The target was a transglycosylase from Paenibacillus alvei.

Target sequence (residues named without a prefix): MNCTCNQCKHEFDIDVQSRVLFDDVEEMYFTCPKCSEHYRVTVSNTDIRKKIKQIQKATADGNVNRMKKLKKQVNKMVEDLKEEVKNHG

Starting antibody Fv (heavy chain H:, light chain L:, each numbered sequentially): VH: QVQLQQSGTELKKPGASVKISCKATGYTFTKHFIEWIKQRPGHGLEWIGEISIRRGRANYNENFKGKATFTANTSSNTVYMQLSSLTSEDSAVYYCARAKYLQGFAYWGQGTLVTVSA VL: DIVMTQSQKFMSTSVGDRVSVTCKASQNIHGPVAWYQEKPGQSPKTLIYSATKRASGVPDRFTGSASGTDFTLTITNVQSEDLAEYFCQQSLQRPFTFGGGTKLEIK

Folding the sequences together gives this model.
Amino acid sequence: MNCTCNQCKHEFDIDVQSRVLFDDVEEMYFTCPKCSEHYRVTVSNTDIRKKIKQIQKATADGNVNRMKKLKKQVNKMVEDLKEEVKNHG
Amino acid sequence: QVQLQQSGTELKKPGASVKISCKATGYTFTKHFIEWIKQRPGHGLEWIGEISIRRGRANYNENFKGKATFTANTSSNTVYMQLSSLTSEDSAVYYCARAKYLQGFAYWGQGTLVTVSA
Amino acid sequence: DIVMTQSQKFMSTSVGDRVSVTCKASQNIHGPVAWYQEKPGQSPKTLIYSATKRASGVPDRFTGSASGTDFTLTITNVQSEDLAEYFCQQSLQRPFTFGGGTKLEIK
Repeated sequence: MNCTCNQCKHEFDIDVQSRVLFDDVEEMYFTCPKCSEHYRVTVSNTDIRKKIKQIQKATADGNVNRMKKLKKQVNKMVEDLKEEVKNHG
Repeated sequence: QVQLQQSGTELKKPGASVKISCKATGYTFTKHFIEWIKQRPGHGLEWIGEISIRRGRANYNENFKGKATFTANTSSNTVYMQLSSLTSEDSAVYYCARAKYLQGFAYWGQGTLVTVSA
Repeated sequence: DIVMTQSQKFMSTSVGDRVSVTCKASQNIHGPVAWYQEKPGQSPKTLIYSATKRASGVPDRFTGSASGTDFTLTITNVQSEDLAEYFCQQSLQRPFTFGGGTKLEIK
């Protein structure tokens, strides 16, 4: 996957990394190899990761209504977690 | 505006304990971690650990487990660090700080000098 | 633990000069590096975060850069008020770790 850095306009292939931020909170991210600009892909905690597995099962089962409901719940959980992460190093 | 106001200088004897306060103003106290840093002349800066007010959890640098204990009083927007079993190695300036995502320690207290001497 | 090494403990320079303070990480940390300035009698102040971004109110003569595991704080047009100790710090993972510091003396 190729992209152009928004900060320095360098073109590079995305290399997604992961790290623990604190407790059970993980971040998936990539960086521009030229200017080190940090690009957050997502954050998750144990509860979010558990619901993602439930989405996978609902998708495999063909349960579209359950899949959509779970995706909406996860999106809200991720947004709430992003707000918490904002106030942390 | 964010301010971190620390308690004053402490002079202690070996074997005693000390409790340093860090009062936070200018932001929602419960939403942020408070970091603690030790500065000893010739040894630079060491991260002691942090306390999450929202989560009620502390995370300590392994080098300070058993030495430092963090507590908080949300009524007074104050975090405390207690140092136990003081030795001369604990003589230092101690800072509280607040980190922001990807911004390092954006706000620092004024520091608290602790001197341990016989 | 990630070790941050500032190999130069002391540096001496003159007003108007260009000086670079270096910091080496023991592993690739992909940019969450900060630089702090500690002037005599004052608490540390953030100069640079995310390896290259200036904190609010920091003059543009302070710049940060990164290449692999090497991080650099560059001060151009050095001023007398730049007399301070400079520390790098990684915030990729806990425990957060600092370089040993570089004391900048102004002749």

All structures here, and every gain, loss or lack of change in affinity, were computed rather than measured.

The first mutant, L:Pro32Phe, replaced a CDR-L1 proline that only grazed the target's Arg19. Predicted affinity was higher, and the mutation was kept. The phenylalanine lay against Arg19, Tyr29 and His38, and nearby L:His30 gained contacts with Gln17 and Tyr29, although H:Tyr101 lost a backbone hydrogen bond to Lys86. The ring probably covered a patch of the target's strands that proline could hardly reach.

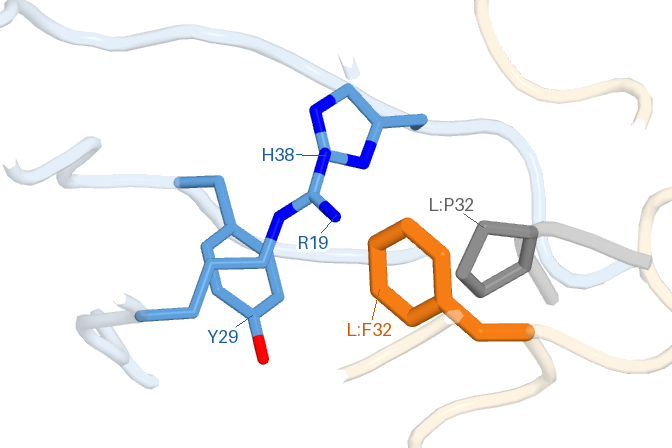
L:Pro32Phe, with the old side chain in gray, the new one in orange, and target residues Arg19, Tyr29 and His38 in blue. These views use one predicted model apiece and draw its polar contacts as dashes; a bond that most other predictions lack is treated as absent in the text.

In CDR-H3, H:Leu102Phe changed a leucine that rested on His38. It was expected to reduce affinity and was dropped. Phenylalanine touched the same histidine and found no new partner, so the contacts did not explain the loss.

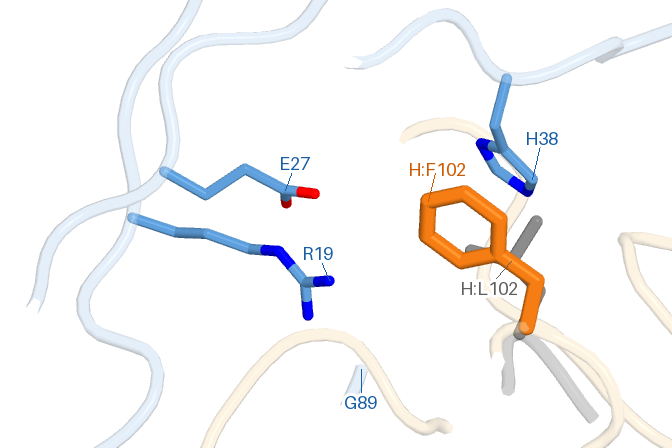
H:Leu102Phe beside target residues Arg19, Glu27, His38 and Gly89.

H:Arg54Tyr exchanged a CDR-H2 arginine lying against Glu84, in a target helix. Predicted affinity was about the same, and the arginine stayed. Tyrosine also lay against Glu84, suggesting that this contact did not depend on a positive charge.

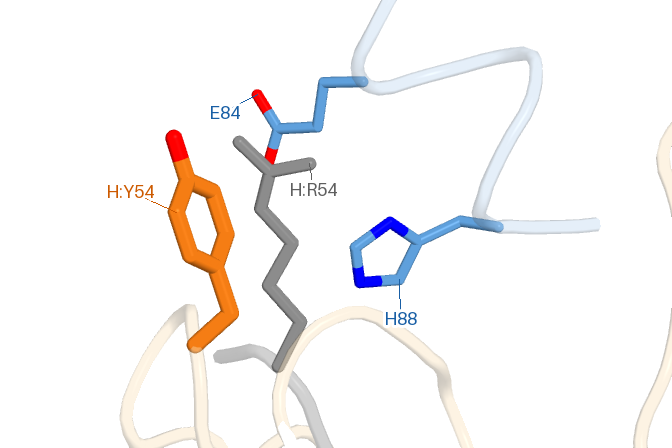
H:Arg54Tyr with target residues Glu84 and His88.

The next mutant combined H:Tyr101Leu, at a CDR-H3 residue touching Gly89, with L:Phe32Met, at the ring on Arg19, Tyr29 and His38. Predicted affinity was lower, and neither was kept. Leucine reached Leu21, Val85, His88 and Gly89, but methionine missed His38, and L:His30 lost its hydrogen bond to Tyr29. Losing either aromatic ring may have outweighed the added contacts.

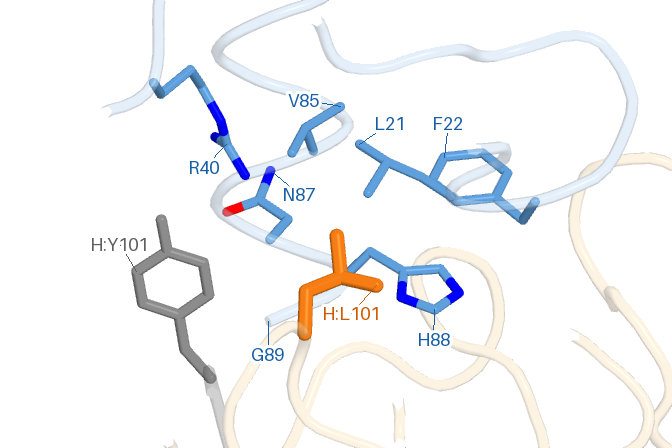
H:Tyr101Leu among target residues including Leu21, Val85, His88 and Gly89.

L:Ser91Trp altered a CDR-L3 serine whose backbone hydrogen-bonded to Arg19. It was expected to leave affinity essentially unchanged and was not adopted. Tryptophan touched Gly89 while the bond to Arg19 disappeared, perhaps an even trade.

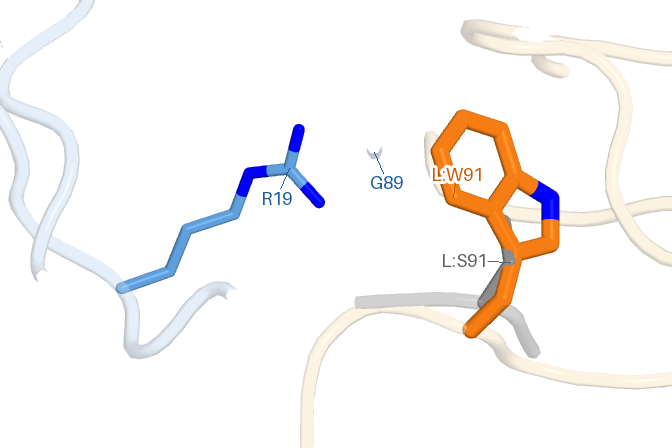
L:Ser91Trp with target residues Arg19 and Gly89.

L:Ser91Trp was then paired with L:His30Leu, at a histidine that contacted Gln17 and hydrogen-bonded to Tyr29. Predicted affinity was far lower than for the best design so far, and the pair was discarded. Leucine retained only Gln17, while tryptophan hardly reached Arg19 or Gly89. Since the tryptophan alone had been neutral, losing the histidine's hold on Tyr29 was the likelier cause, though the mutations may have interacted.

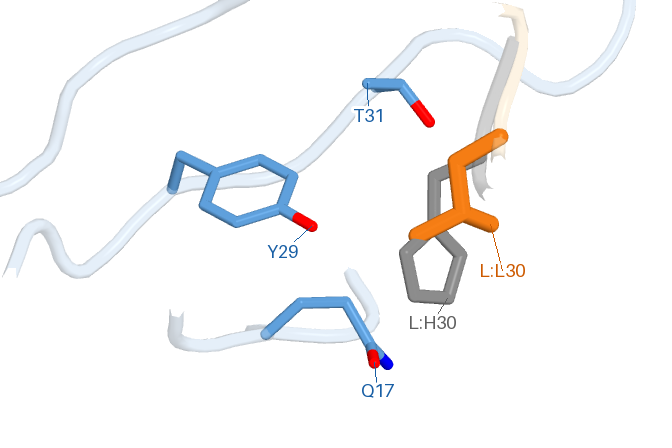
L:His30Leu near target residues Gln17, Tyr29 and Thr31.

H:Arg55Val replaced a CDR-H2 arginine that leaned on Phe22 and formed salt bridges with Asp23 and Glu84. The mutation was expected to reduce affinity and was set aside. Valine merely brushed Asp23, and the contacts of H:Arg54 with Glu84 and L:Ser91 with Arg19 were lost too. A short, uncharged side chain apparently could not span the two acidic residues.

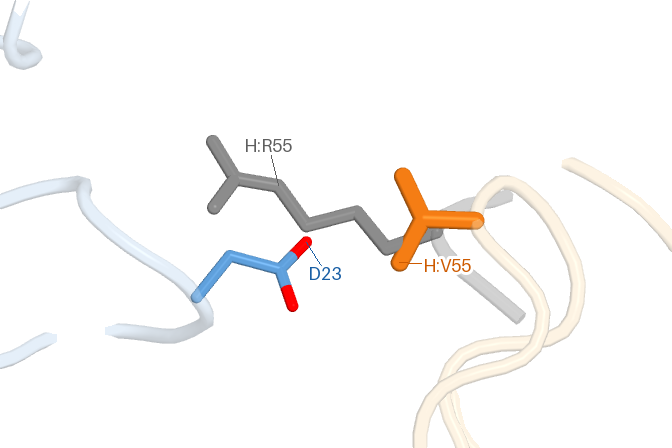
H:Arg55Val near target Asp23, with the old binder laid onto the new pose.

H:His32Tyr, at a CDR-H1 histidine resting on Asn87, came together with H:Leu102Pro, at the leucine on His38. Predicted affinity was higher, and both were carried forward. Tyrosine added a hydrogen bond to Asn87, as did the backbone of H:Tyr101, while proline scarcely touched His38. A better hold on Asn87 or a stiffer CDR-H3 could have helped, but neither mutation was tested alone.

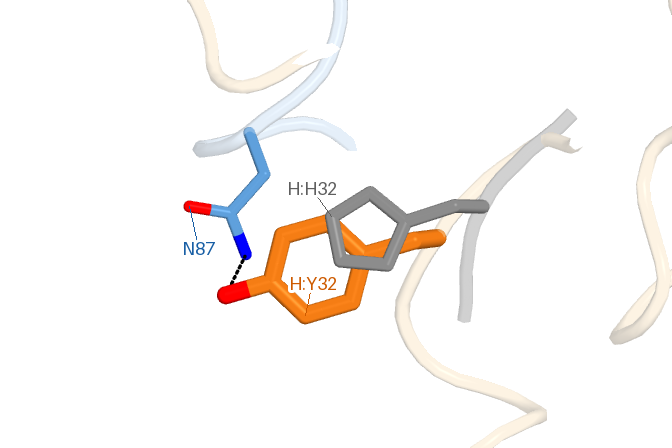
H:His32Tyr beside target Asn87.

H:Phe33Asn changed a CDR-H1 ring seated against Phe22 and His88. This mutant had lower predicted affinity, so the phenylalanine remained. Asparagine made only glancing contacts and the binder shifted, gaining some hydrogen bonds but loosening H:Arg54 and H:Arg55 from Glu84. The ring probably helped position the neighbouring loop as well as covering Phe22.

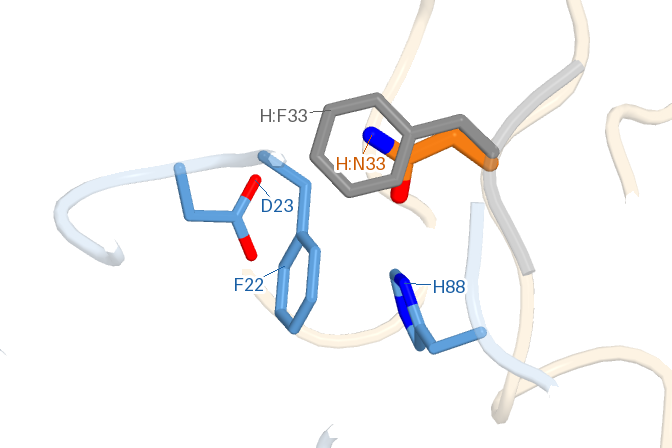
H:Phe33Asn with target residues Phe22, Asp23 and His88, the old binder superimposed on the new pose.

L:Ser91Gly removed the side chain of the serine bonded through its backbone to Arg19. Predicted affinity hardly moved, and serine was retained. Glycine made the same bond, which suggested that the serine side chain contributed little.

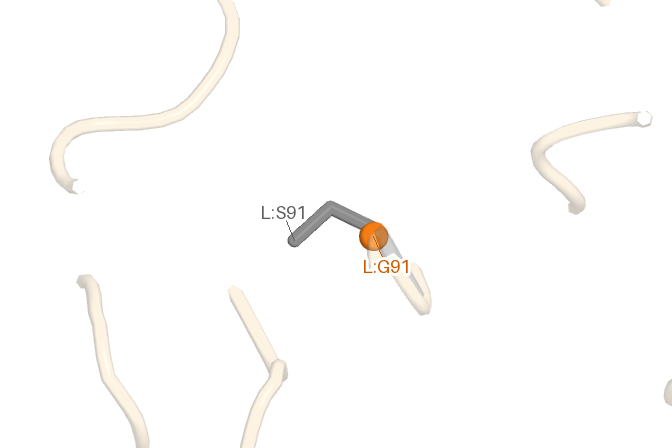
L:Ser91Gly, with no target residue near enough to be drawn.

In CDR-H2, H:Glu50His replaced a glutamate at the fringe of Leu21 and His88. It was expected to enhance affinity and joined the best design so far. Histidine itself only skimmed Phe22, but H:Asn59 gained a hydrogen bond to Asp23, and L:Arg94 no longer sat close to the like-charged Arg19. The benefit seemed indirect, possibly from removing a negative charge near the target's acidic loop.

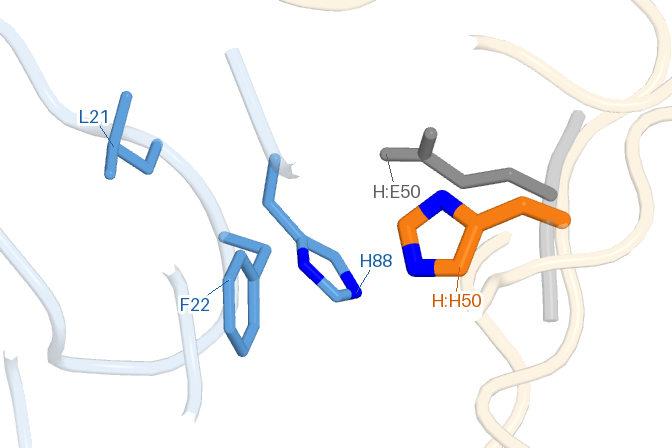
H:Glu50His near target residues Leu21, Phe22 and His88.

Another mutant joined H:Phe33Tyr, at the ring on Phe22 and His88, to H:Arg57Ile, at a CDR-H2 arginine salt-bridged to Asp23. Its predicted affinity was much lower, and it was dropped. Tyrosine preserved the ring contacts and hydrogen-bonded to Asp23, but isoleucine found no stable partner, and the bonds from H:Tyr32 and H:Tyr101 to Asn87 vanished. The missing salt bridge was a plausible cause, although the added hydroxyl could also have disturbed the fit.

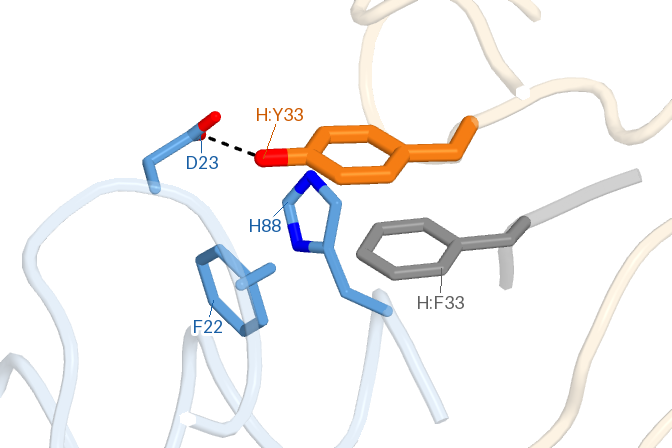
H:Phe33Tyr with target residues Phe22, Asp23 and His88.

H:Tyr101Trp and L:Phe32Tyr enlarged two rings, the first now touching Arg40, Asn87, His88 and Gly89, the second Arg19, Tyr29 and His38. Together they were expected to reduce affinity, and neither was adopted. Tryptophan traded Arg40 for Arg19 and His38, while the new tyrosine hydrogen-bonded to His38 but left Arg19. L:His30 also came off Tyr29 and L:Ser91 lost its bond to Arg19, so the extra bulk may have displaced useful neighbours.

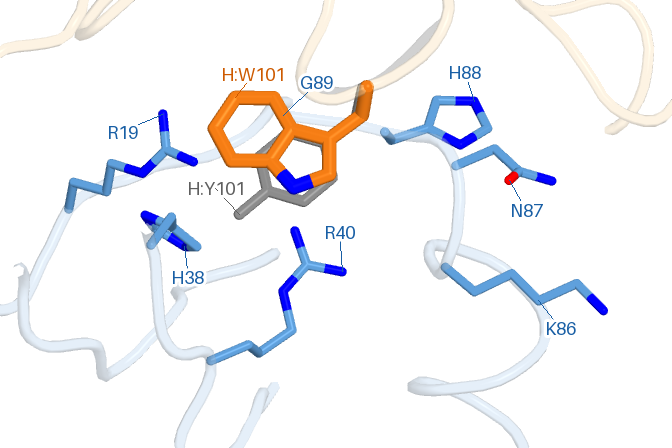
H:Tyr101Trp among target residues including Arg19, His38, Arg40 and Asn87.

H:Phe33Asn was tried again on the updated design, where the ring still met Phe22 and His88. This time predicted affinity was far lower, and phenylalanine again stayed. Asparagine hydrogen-bonded to His88 and, through its backbone, to Asn87, but neither it nor H:Arg55 lay against Phe22, and H:Tyr32 lost its bond to Asn87. New polar bonds seemed a poor substitute for aromatic packing here.

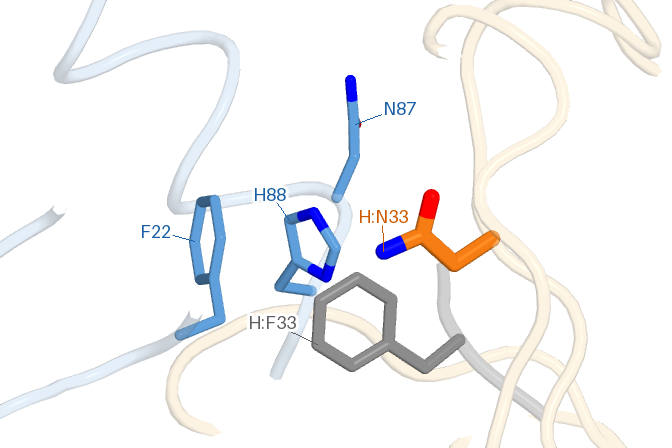
H:Phe33Asn beside target residues Phe22, Asn87 and His88.

L:Phe32Leu, at the ring on Arg19, Tyr29 and His38, was combined with L:Arg94Phe, at a CDR-L3 arginine hydrogen-bonded to the backbones of Leu21 and Gly89. The pair was expected to reduce affinity greatly and was discarded. Leucine kept the ring's partners, but the new phenylalanine simply rested on Leu21, and the bonds from H:Asn59 to Asp23 and L:Leu92 to Arg19 were lost. Removing arginine's hydrogen-bond donors probably hurt, though leucine's share could not be separated.

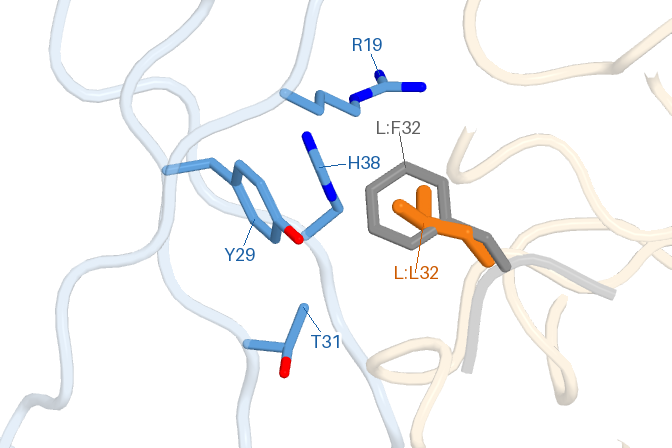
L:Phe32Leu with target residues Arg19, Tyr29, Thr31 and His38.

H:Tyr101Thr shortened the residue lying against Arg40 and the target's tail, Asn87 to Gly89. Predicted affinity was lower, and tyrosine was kept. Threonine held only Asn87, hydrogen-bonding to its backbone, and L:Arg94 lost its bond to Gly89. The small side chain likely covered too little of the tail.

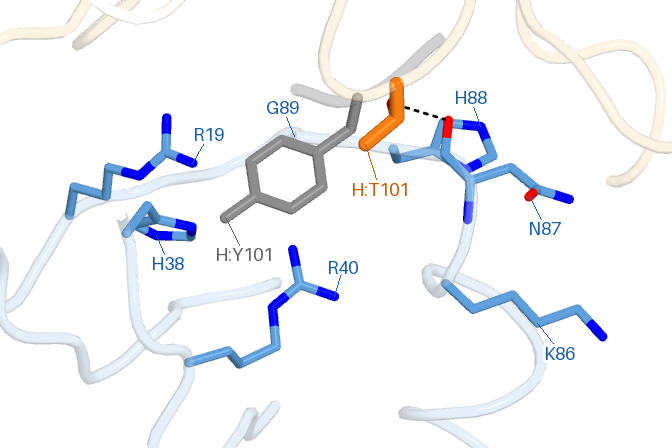
H:Tyr101Thr near target residues including Arg40, Asn87, His88 and Gly89.

H:Phe33Trp and L:Arg94Tyr changed the ring on Phe22 and His88 and the arginine bonded to Leu21 and Gly89. A far lower predicted affinity ruled this mutant out. Tryptophan kept both partners and added a hydrogen bond to His88, while tyrosine bonded to Leu21 but not Gly89, and H:Asn59 lost its bond to Asp23. Both mutants lacking L:Arg94 had thus fared badly, which implicated the arginine without isolating it.

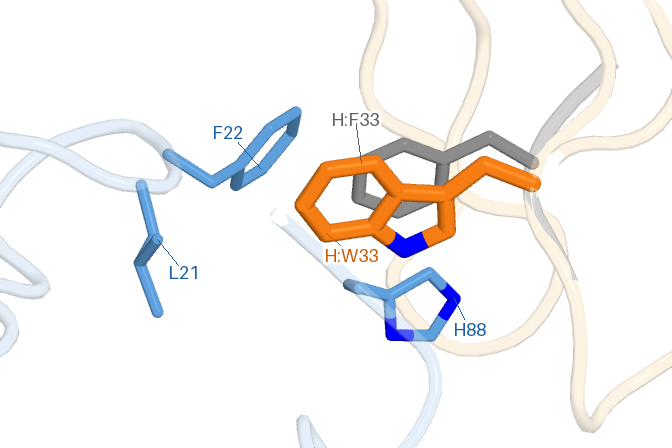
H:Phe33Trp with target residues Leu21, Phe22 and His88.

H:Tyr101Phe took the hydroxyl off the ring touching Arg40 and the tail, alongside L:Ser50Phe, at a CDR-L2 serine against His38. The combination was expected to reduce affinity and was not kept. H:Phe101 held the tail but exchanged Arg40 for His38, which L:Phe50 also touched. L:Lys53 no longer lay against Glu37, and L:Arg94 lost its bond to Gly89. Either the missing hydroxyl or crowding around His38 might have been responsible.

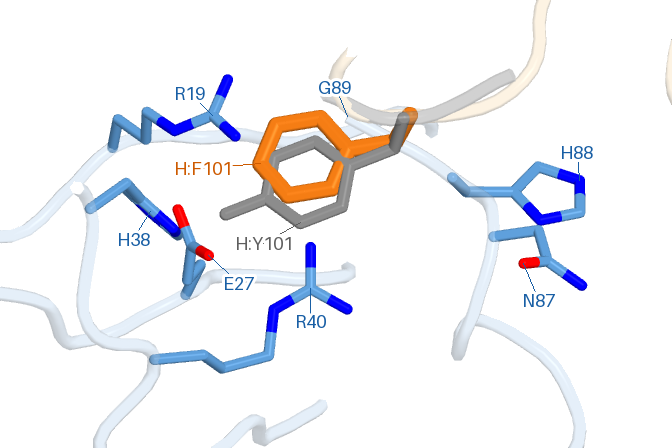
H:Tyr101Phe among target residues including His38, Arg40, Asn87 and Gly89.

The best design overall carried L:Pro32Phe, H:His32Tyr, H:Leu102Pro and H:Glu50His. Its predicted affinity was far higher than that of the starting antibody, and its interface was modelled with confidence.

Final sequence: VH: QVQLQQSGTELKKPGASVKISCKATGYTFTKYFIEWIKQRPGHGLEWIGHISIRRGRANYNENFKGKATFTANTSSNTVYMQLSSLTSEDSAVYYCARAKYPQGFAYWGQGTLVTVSA VL: DIVMTQSQKFMSTSVGDRVSVTCKASQNIHGFVAWYQEKPGQSPKTLIYSATKRASGVPDRFTGSASGTDFTLTITNVQSEDLAEYFCQQSLQRPFTFGGGTKLEIK

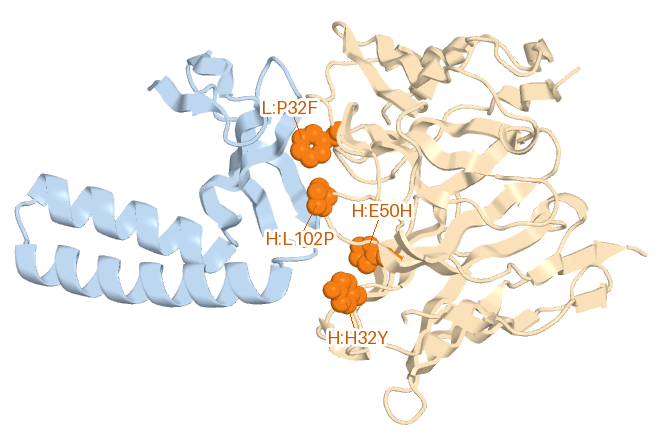
The whole final complex, with the target in pale blue, the binder in pale orange and the side chains that differ from the start as orange spheres.

Against this target, the predictions favored aromatic rings of moderate size: phenylalanine at L:32 over Arg19, Tyr29 and His38, phenylalanine at H:33 against Phe22 and His88, and tyrosine at H:101 between Arg40 and the tail. Around them, they favored polar side chains with specific partners, namely L:His30 on Gln17 and Tyr29, H:Tyr32 on Asn87 (introduced together with H:Pro102), and probably L:Arg94 on the backbones of Leu21 and Gly89. The acidic Asp23 and Glu84 were best met by arginine at H:55 and probably H:57, with histidine preferred to glutamate at H:50. Positions H:54 and L:91 tolerated the single mutations tried. The predictions argued against swapping the central rings for small polar residues, or the hydrogen-bonding side chains around them for hydrophobic ones. Mutants that enlarged those rings also fell behind, always in combination with another mutation, even when they added hydrogen bonds.